The starting design is an antibody Fv modelled against a DnaA N-terminal domain-containing protein from Bacteria candidate phyla.

Target sequence: MNSEELWQAVLAQLQLSLSPASFTTWFKNTKISSLEKNTAIISVPNSFVKEWLEQKYTKTILKILHSLNEDIKEIRYEIKSVKKEEKSRETLLF

Starting design: VH: EVQLQQSGTVLARPGASVKMSCEASGYNLYAFNIHWLKKRPGQGLEWIGTILLGFGSTSYNQRFKGKAKLTAVTSTSTAYMELSSLTNEDSAVYYCTRLRVYLGDEDDPDYWGQGTTLTVSS VL: DIQMTQTTSSLSASLGDRVTISCRASQDISDYLTWYQQKPDGTVKLLIYYADNLESGVPSRFSGSGSGTDYSLTISNLEQEDVANYFCQQALEYPLTFGGGTKLEIK

Folding the sequences together gives this model.
């Protein structure tokens, strides 16, 4: 599985247990930005989402990722700005 | 391209059980939740529950626990719904769907099976 | 459970008309409202998500509005291809719940 497929699988599992509104709030515009040997780097849109996912979802996300790729032992978060020249209409929807 | 192909029309007697299928093609099995919906004449759709094909994980509407059982066979990319202890109230069209409920997923439209008609008659 | 109500079950209008279809939730759903079109052949298409966002590929004559508990789908410049059943769905919480639908016909 590539990083996009892995992240889609994580999101699909979270969709089963989270309300649709909660899922949209926390997981919109998230992705795996890189897979290192033992670490998945999760891109998040801002520091508020980063702190919330770190505190509430790290254990859950890691469990799902590890079930799909045994080499993944930890996750880390990075903030990825979308303030380029492109005006994101999806950002306006949140 | 994602397609959802449902099994054909079912005729059943009260008290019986039936199992209907939904074969999915053209997507990552681990990434899509398959929702099951019930449509009776003159009524809105009712959400029965959801299954994730690759994992077999399920979530049910409380009103359908004990009535519906969702399963999946990953090798054939097929979801199944079994309805038990049938009554006339179970006569409906049943849809399997991949609903797009979440914002920002502009590359993944919703997908609907064609429906399976169940008629329960004495 | 959140109940979704569409009080108008059928609606008849002429080509070129503007029609409005209403949907009411039993509690505030904070714009987590989706509109679907089901054509006579049974195919279903998402039209509007998050109350007023037009799905890609949907004609701009479709629009959504509303807030809180009261939401509307508006179809301007009605065309023959718009003959369908239109239903709403709340996307705030499980269980997912749907309106009863409004069948639109052309006179």
């Amino acid at each position: 599985m590539n990083s996009e497929e892995l992240w889609q699988a994580v999101l699909a599992q979270l969709q089963l247990s989270l309300s649709p509104a909660s899922f949209t709030t926390w997981f919109k515009n998230t992705k795996i930005s890189s897979l290192e040997k033992n670490t998945a780097i999760i891109s998040v849109p801002n520091s508020f989402v980063k702190e919330w996912l770190e505190q509430k979802y790290t254990k859950t996300i890691l469990k799902i990722l590890h079930s799909l790729n045994e080499d993944i032992k930890e996750i880390r978060y990075e903030i990825k700005s979308v303030k380029k020249e492109e005006k994101s209409r999806e950002t306006l929807l949140f | 391209e994602v397609q959802l192909q449902q099994s054909g029309t079912v005729l059943a007697r009260p008290g019986a059980s039936v199992k209907m299928s939904c074969e999915a093609s053209g997507y990552n099995l681990y990434a899509f939740n398959i929702h099951w919906l019930k449509k009776r004449p003159g009524q809105g759709l009712e959400w029965i529950g959801t299954i994730l094909l690759g994992f077999g994980s399920t979530s049910y509407n409380q009103r359908f626990k004990g009535k519906a059982k969702l399963t999946a066979v990953t090798s054939t990319s097929t979801a199944y719904m079994e309805l038990s202890s049938l009554t006339n109230e179970d006569s409906a069209v049943y849809y399997c769907t991949r609903l797009r409920v979440y914002l920002g997923d502009e590359d993944d439209p919703d997908y609907w099976g064609q429906g399976t008609t169940l008629t329960v008659s004495s | 459970d959140i109940q979704m109500t569409q009080t108008t079950s059928s609606l008849s209008a002429s080509l070129g008309d503007r029609v409005t279809i209403s949907c009411r939730a039993s509690q505030d759903i904070s714009d987590y409202l989706t509109w679907y079109q089901q054509k006579p052949d049974g195919t279903v298409k998402l039209l509007i998500y998050y109350a007023d966002n037009l799905e890609s590929g949907v004609p701009s004559r479709f629009s959504g509005s509303g807030s809180g508990t009261d939401y509307s789908l508006t179809i301007s410049n009605l065309e023959q291809e718009d003959v369908a059943n239109y239903f709403c769905q709340q996307a705030l919480e499980y269980p997912l719940t749907f309106g009863g639908g409004t069948k639109l016909e052309i006179k």

Residues are numbered sequentially along each chain, not by an antibody scheme. Every structure here, and every rise, fall or tie in binding, is calculated rather than measured.

The heavy-chain CDR-H1 and CDR-H2 loops lie along the target helix bearing Gln8, Ala12, Gln13 and Leu16. CDR-H3 and the light-chain CDR-L3 gather around the following stretch, from target Ser19 to Thr24, while light-chain Tyr49 and Asn53 touch Leu93 in the target's tail. Each variant is compared with the parent sequence, meaning the best design up to that point.

What is the predicted effect of light-chain Leu92Pro on binding?

Result: Negative. Leu92, in CDR-L3, forms a backbone-to-backbone hydrogen bond with target Ala21. Proline loses it and only grazes target Ser19, Pro20 and Ala21. Its ring restricts the backbone, probably disfavoring the shape this bond needs.

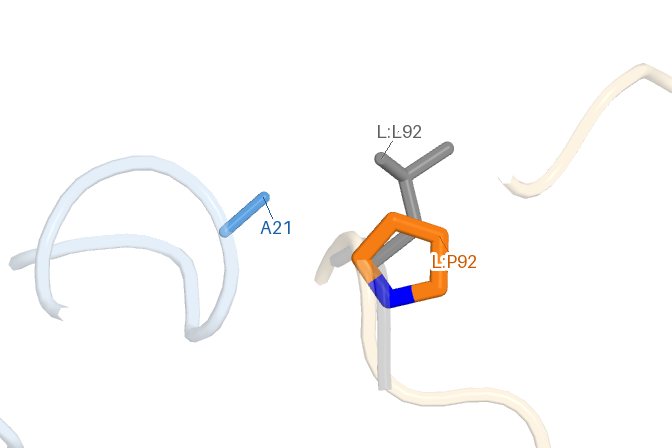
Light-chain Leu92Pro beside target Ala21, with the old side chain gray, the new one orange and the target's residues blue. Only one of the repeated predictions is pictured each time, with dashes for its possible hydrogen bonds; the discussion ignores those that don't recur across predictions.

Up, down or flat: where does predicted binding go with heavy-chain Leu52Asp plus Tyr102Thr?

Result: Down, sharply. In the parent, Leu52 of CDR-H2 rests on target Ala12 and Gln13, and Tyr102 of CDR-H3 on target Gln15, Pro20 and Phe23. The variant cannot be placed reliably. One edit adds a charge and the other removes an aromatic ring, but this pair alone cannot apportion the blame.

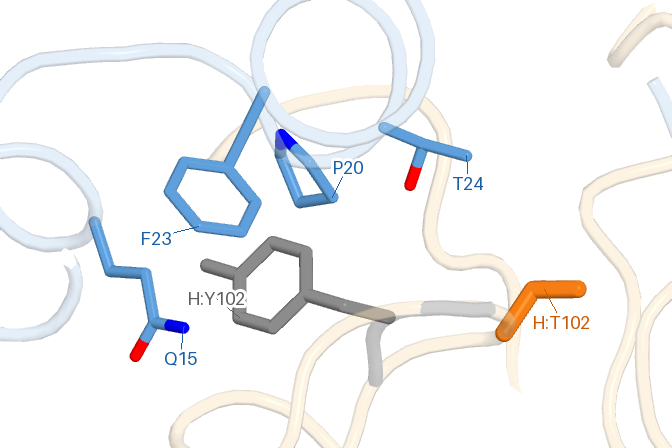
Heavy-chain Tyr102Thr laid onto the parent's pose, near target Gln15, Pro20, Phe23 and Thr24.

Is heavy-chain Tyr102Arg with light-chain Tyr94Glu predicted to be affinity-enhancing, affinity-reducing or neutral?

Result: Affinity-reducing. Arg102 leaves the tyrosine's site to form a salt bridge with target Glu4 and lie against target Gln8 and Leu11. In CDR-L3, Glu94 keeps contact with target Pro20 but gives up target Ser19 and a hydrogen bond to the Gln15 backbone. The salt bridge apparently cannot repay the combined loss of both rings.

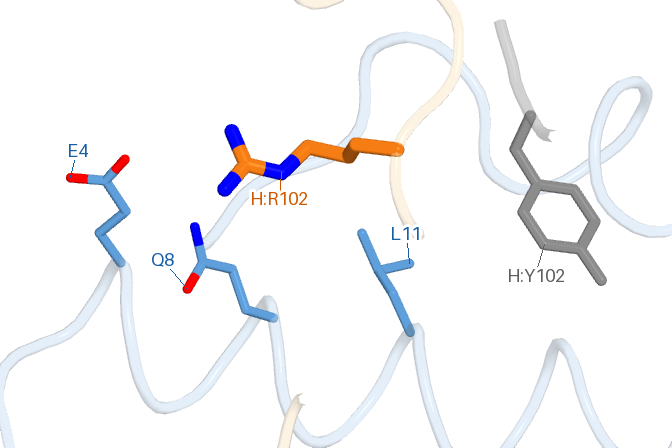
Heavy-chain Tyr102Arg with target Glu4, Gln8 and Leu11, the old binder laid onto the new pose.

True or false: heavy-chain Tyr30Arg would boost predicted affinity.

Result: False; it stays about level. Tyr30, in CDR-H1, touches target Met1 and Leu68, and arginine retains only Met1. The binder shifts, with heavy-chain Tyr102 trading target Gln15 for Lys28 and other contacts slipping. A ring seems dispensable at this end of the site.

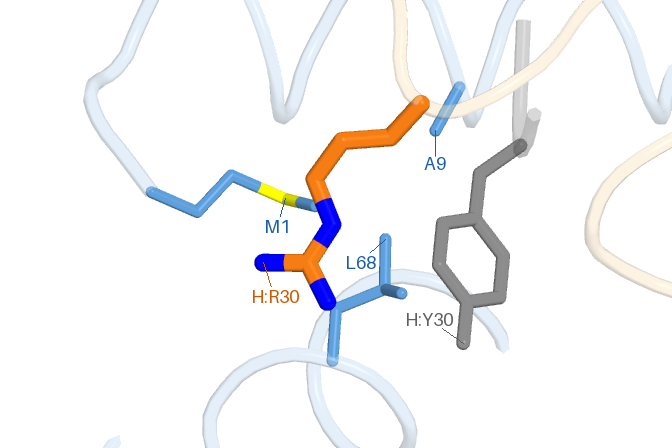
Heavy-chain Tyr30Arg with target Met1, Ala9 and Leu68.

What is the net effect on modelled binding when the parent acquires heavy-chain Leu52Tyr?

Result: Essentially none. Tyrosine covers target Ala12 and Gln13 just as leucine does. The pose adjusts, and CDR-H3 gains contact with target Leu11 while losing some with Gln15 and Pro20. A larger uncharged side chain evidently fits without adding anything.

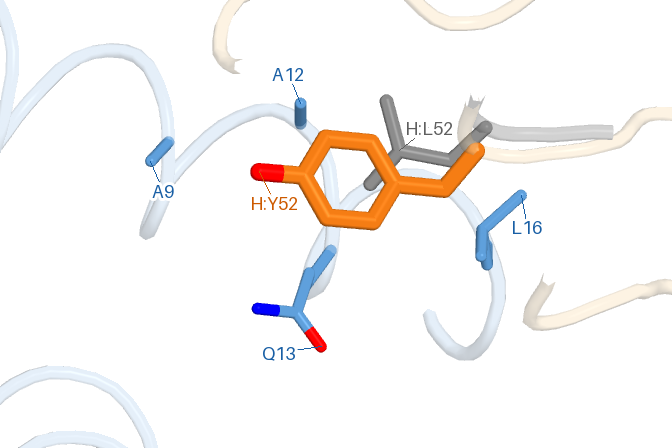
Heavy-chain Leu52Tyr with target Ala9, Ala12, Gln13 and Leu16.

Positive, negative or neutral: what does heavy-chain Thr50Tyr do to predicted binding?

Result: Strongly negative. Thr50, in CDR-H2, sits against target Leu16, and with tyrosine there no dependable pose emerges. The likely reason is that a space suited to a small side chain cannot take a ring.

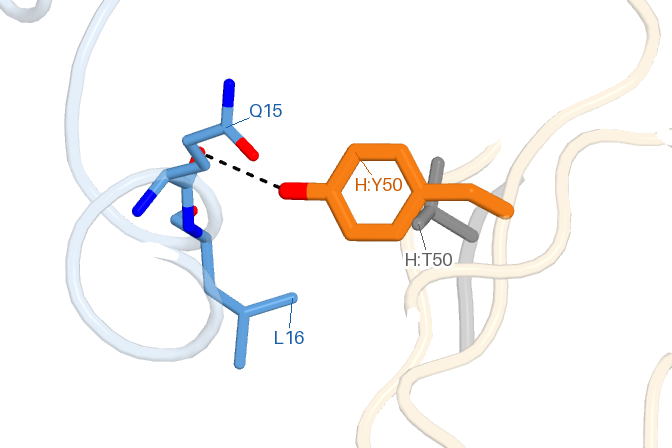
Heavy-chain Thr50Tyr with target Gln15 and Leu16.

Does light-chain Leu96Val send predicted binding up, down or leave it flat?

Result: Flat. Leu96, in CDR-L3, only brushes target Pro20. After a shift in pose, the shorter valine meets Phe94 at the target's tail, while CDR-H3 loses contacts with target Gln15, Pro20 and Thr24. The contacts do not make clear why this comes out even.

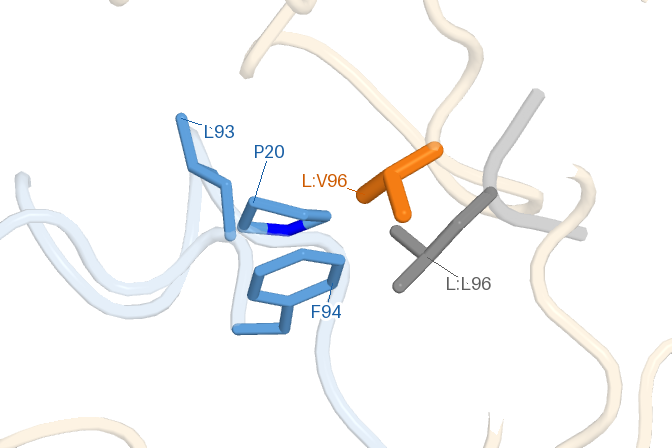
Light-chain Leu96Val with target Pro20, Leu93 and Phe94.

Classify the predicted effect of heavy-chain Asn33Asp plus Leu52Gln: affinity-enhancing, affinity-reducing or neutral?

Result: Severely affinity-reducing. The parent's Asn33, in CDR-H1, hydrogen-bonds to target Gln15 and the Ala12 backbone and touches Leu16, with heavy-chain Leu52 on the same helix. The variant has no trustworthy pose. Aspartate cannot donate a side-chain hydrogen bond to a backbone carbonyl, a plausible cause, though neither edit is tested alone.

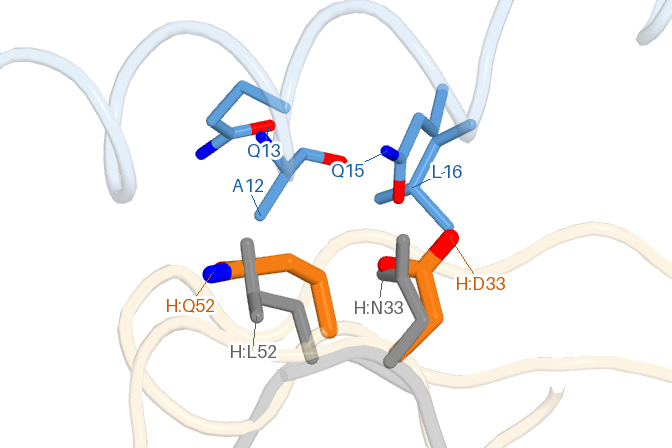
Heavy-chain Leu52Gln and Asn33Asp laid onto the parent's pose, near target Ala12, Gln13, Gln15 and Leu16.

True or false: heavy-chain Leu52Asp by itself would raise predicted affinity.

Result: False; it falls steeply. Leucine's packing on target Ala12 and Gln13 gives way to a complex that cannot be modelled with confidence. A carboxylate here would probably shed water without finding a positive partner. This edit could account for the earlier loss with heavy-chain Tyr102Thr, whose own effect remains unknown.

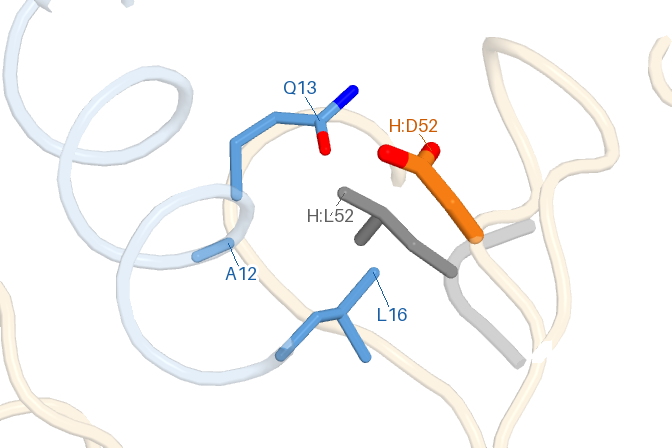
Heavy-chain Leu52Asp laid onto the parent's pose, near target Ala12, Gln13 and Leu16.

What net change in modelled binding follows from light-chain Ala91Leu?

Result: A net gain. Ala91, in CDR-L3, scarcely reaches target Pro20 and Ala21, whereas leucine settles against Pro20. Covering that nonpolar ring seems to outweigh the contacts that heavy-chain Val101 and Leu103 lose with target Pro20 and Thr24. The edit joins the parent sequence.

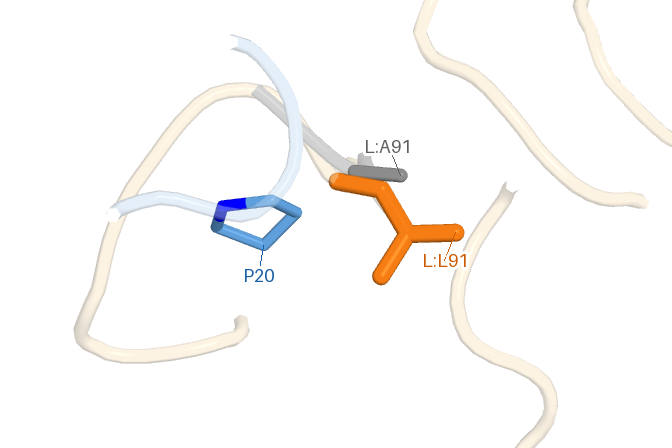
Light-chain Ala91Leu with target Pro20.

How does light-chain Tyr94Arg affect predicted binding?

Result: Negatively. Tyr94 lies over target Leu18, Ser19 and Pro20 and hydrogen-bonds to the Gln15 backbone. In a shifted pose, arginine bonds to the target backbone from Gln15 through Leu18 but packs only against Ser17. The ring's broad contact appears more valuable than the extra hydrogen bonds, consistent with the earlier variant carrying glutamate here.

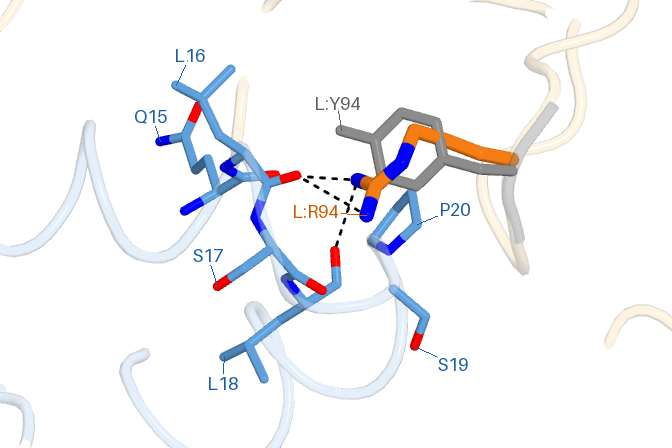
Light-chain Tyr94Arg with target residues Gln15 through Pro20.

Up, down or flat: how does predicted binding respond to heavy-chain Phe32Tyr plus Leu103Tyr?

Result: Up. In CDR-H3, Leu103 only skims target Lys28, while Tyr103 rests on target Thr24 and makes a backbone hydrogen bond to it. In CDR-H1, position 32 goes from no stable contact to a faint one with target Ala12, and neighboring Asn33 gains packing on target Leu16. The change at 103 is more visible, but the credit belongs to the pair, and both edits are carried forward.

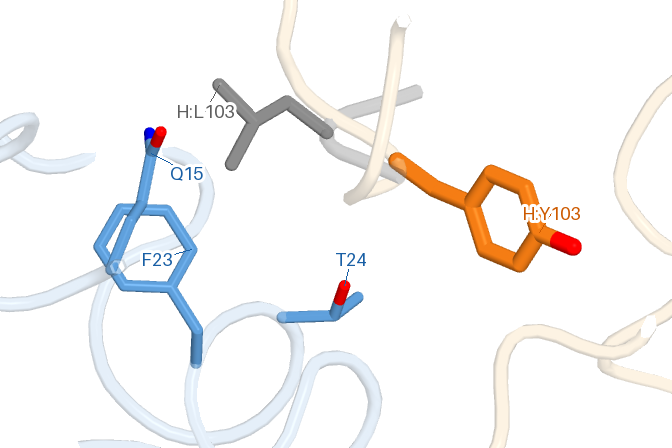
Heavy-chain Leu103Tyr with target Gln15, Phe23 and Thr24.

Would heavy-chain Ser57Trp be modelled as affinity-enhancing, affinity-reducing or neutral?

Result: Affinity-reducing, by a wide margin. Ser57, in CDR-H2, hydrogen-bonds to target Gln13, which tryptophan merely leans on. Heavy-chain Asn33 also loses its bond to target Gln15, Phe55 its contact with target Ala9, and Tyr30 its contact with target Leu68. The bulky indole probably disturbs the fit along the whole helix.

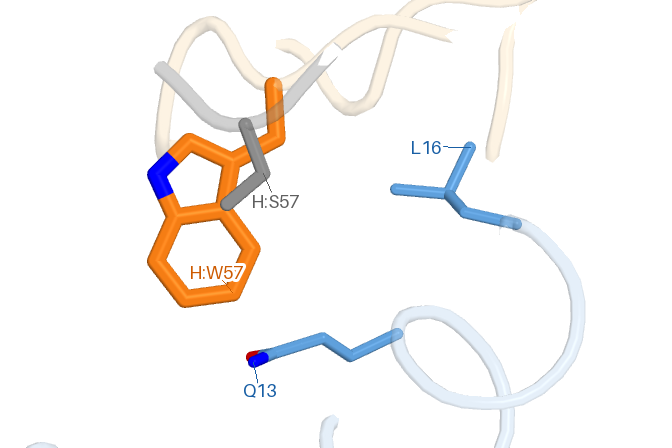
Heavy-chain Ser57Trp with target Gln13 and Leu16.

True or false: heavy-chain Tyr103Pro would improve predicted affinity.

Result: False; it drops a long way. Proline still touches target Thr24, but the backbone hydrogen bond disappears. Light-chain Leu91 also loses target Pro20, which heavy-chain Val101 touches instead. With no amide hydrogen and little backbone freedom, proline may reshape CDR-H3 enough to unsettle the neighboring light-chain contact.

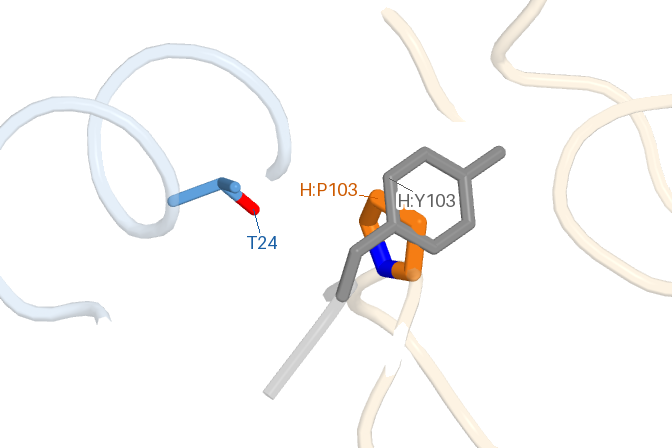
Heavy-chain Tyr103Pro with target Thr24.

What is the net effect on modelled binding of heavy-chain Leu52Asn?

Result: A net gain. Leucine in this parent packs against target Ala12, Gln13 and Leu16, while asparagine only grazes the first two. Heavy-chain Asn28 gains a hydrogen bond to target Glu5, and Asn33 gains packing on target Ala12 but loses its bond to Gln15. Heavy-chain Tyr103 also loses its packing on target Thr24.

These trades do not clearly explain the gain. Since asparagine resembles aspartate in size, however, the earlier loss probably reflects charge more than missing leucine packing. Asn52 enters the parent sequence.

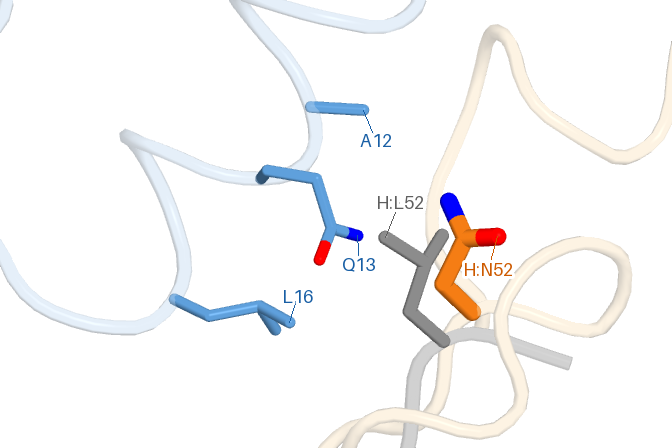
Heavy-chain Leu52Asn with target Ala12, Gln13 and Leu16.

Positive, negative or neutral: what is the predicted effect of heavy-chain Asn28His with light-chain Leu92Val?

Result: Neutral. In CDR-H1, histidine replaces the hydrogen bond to target Glu5 with packing on target Met1 and Glu5, while heavy-chain Tyr30 lets go of Met1. Light-chain Val92 preserves the backbone bond to target Ala21. Together the edits look like an even exchange.

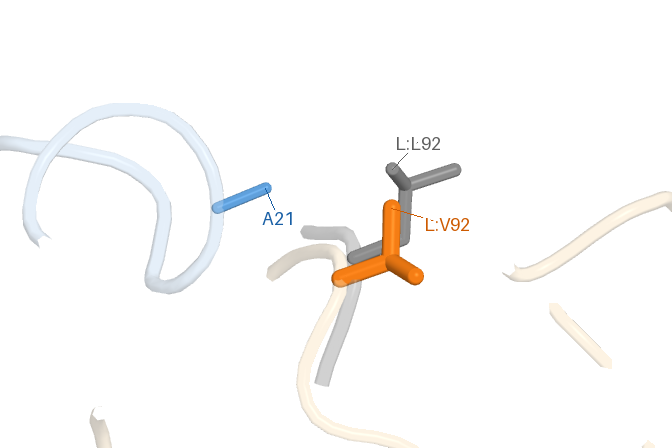
Light-chain Leu92Val with target Ala21.

Up, down or flat: what happens to predicted binding with light-chain Leu92Ile?

Result: Flat. Isoleucine keeps the backbone hydrogen bond to target Ala21, as leucine and valine do and proline does not. This position seems to contribute through its main chain, leaving some freedom in the side chain.

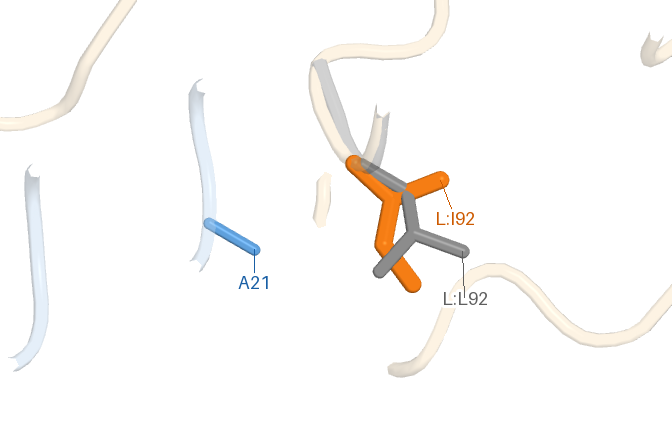
Light-chain Leu92Ile with target Ala21.

Classify heavy-chain Ala31Leu plus Asp105Asn by predicted effect: affinity-enhancing, affinity-reducing or neutral?

Result: Neutral. In CDR-H1, Ala31 touches only target Gln8, while leucine adds target Glu5 and Ala9 and a backbone hydrogen bond to Gln8. In CDR-H3, Asn105 just brushes target Gln8, where aspartate has no lasting contact. The pose moves and heavy-chain Asn28 loses its bond to target Glu5, perhaps cancelling the gains.

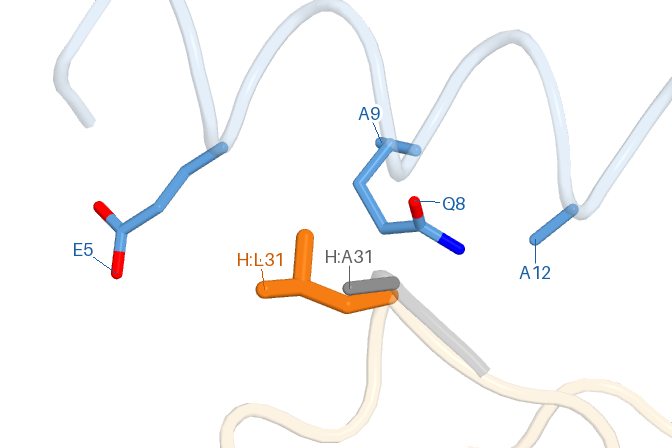
Heavy-chain Ala31Leu with target Glu5, Gln8, Ala9 and Ala12.

The best design overall carries light-chain Ala91Leu and heavy-chain Phe32Tyr, Leu52Asn and Leu103Tyr. It is predicted to bind far better than the starting design, and its interface is modelled with confidence.

Final design: VH: EVQLQQSGTVLARPGASVKMSCEASGYNLYAYNIHWLKKRPGQGLEWIGTINLGFGSTSYNQRFKGKAKLTAVTSTSTAYMELSSLTNEDSAVYYCTRLRVYYGDEDDPDYWGQGTTLTVSS VL: DIQMTQTTSSLSASLGDRVTISCRASQDISDYLTWYQQKPDGTVKLLIYYADNLESGVPSRFSGSGSGTDYSLTISNLEQEDVANYFCQQLLEYPLTFGGGTKLEIK

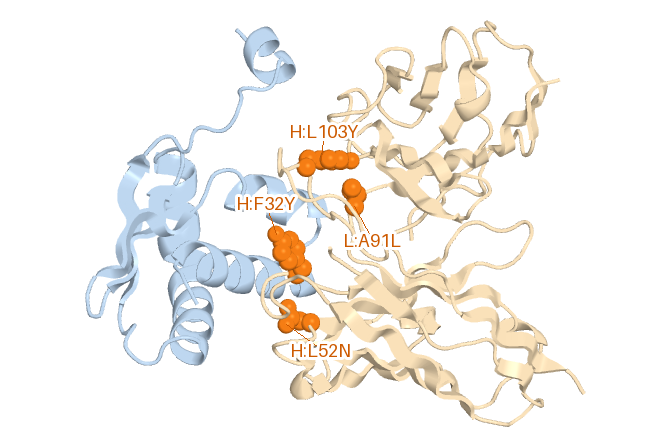
The whole final complex, with the target pale blue, the binder pale orange and the side chains that differ from the start shown as orange spheres.

Along the target helix from Glu5 to Leu16, the predictions favor compact, uncharged heavy-chain residues at the center of the contact. Asn33 bonds to the target's Ala12 backbone, Thr50 meets target Leu16, Ser57 bonds to target Gln13, and asparagine fares best of the residues tried at 52. Heavy-chain Phe55 covers target Ala9, Gln13 and Leu68, while positions 28, 30 and 31 appear more forgiving.

Around target Pro20, the predictions favor nonpolar and aromatic packing supported by backbone hydrogen bonds. Light-chain Leu91 and Tyr94 cover Pro20, and the backbones of light-chain 91 and 92 bond to target Ala21, with leucine, isoleucine or valine acceptable at 92. Heavy-chain Tyr102 lies on target Gln15 and Phe23, and Tyr103 makes a backbone bond to target Thr24. Light-chain Asp31 and Asp52 also form salt bridges with target Arg89, though no variant tests them.

The predictions argue against large rings at heavy-chain 50 and 57, negative charge at heavy-chain 52, proline at light-chain 92 or heavy-chain 103, and trading light-chain Tyr94 for a charged side chain.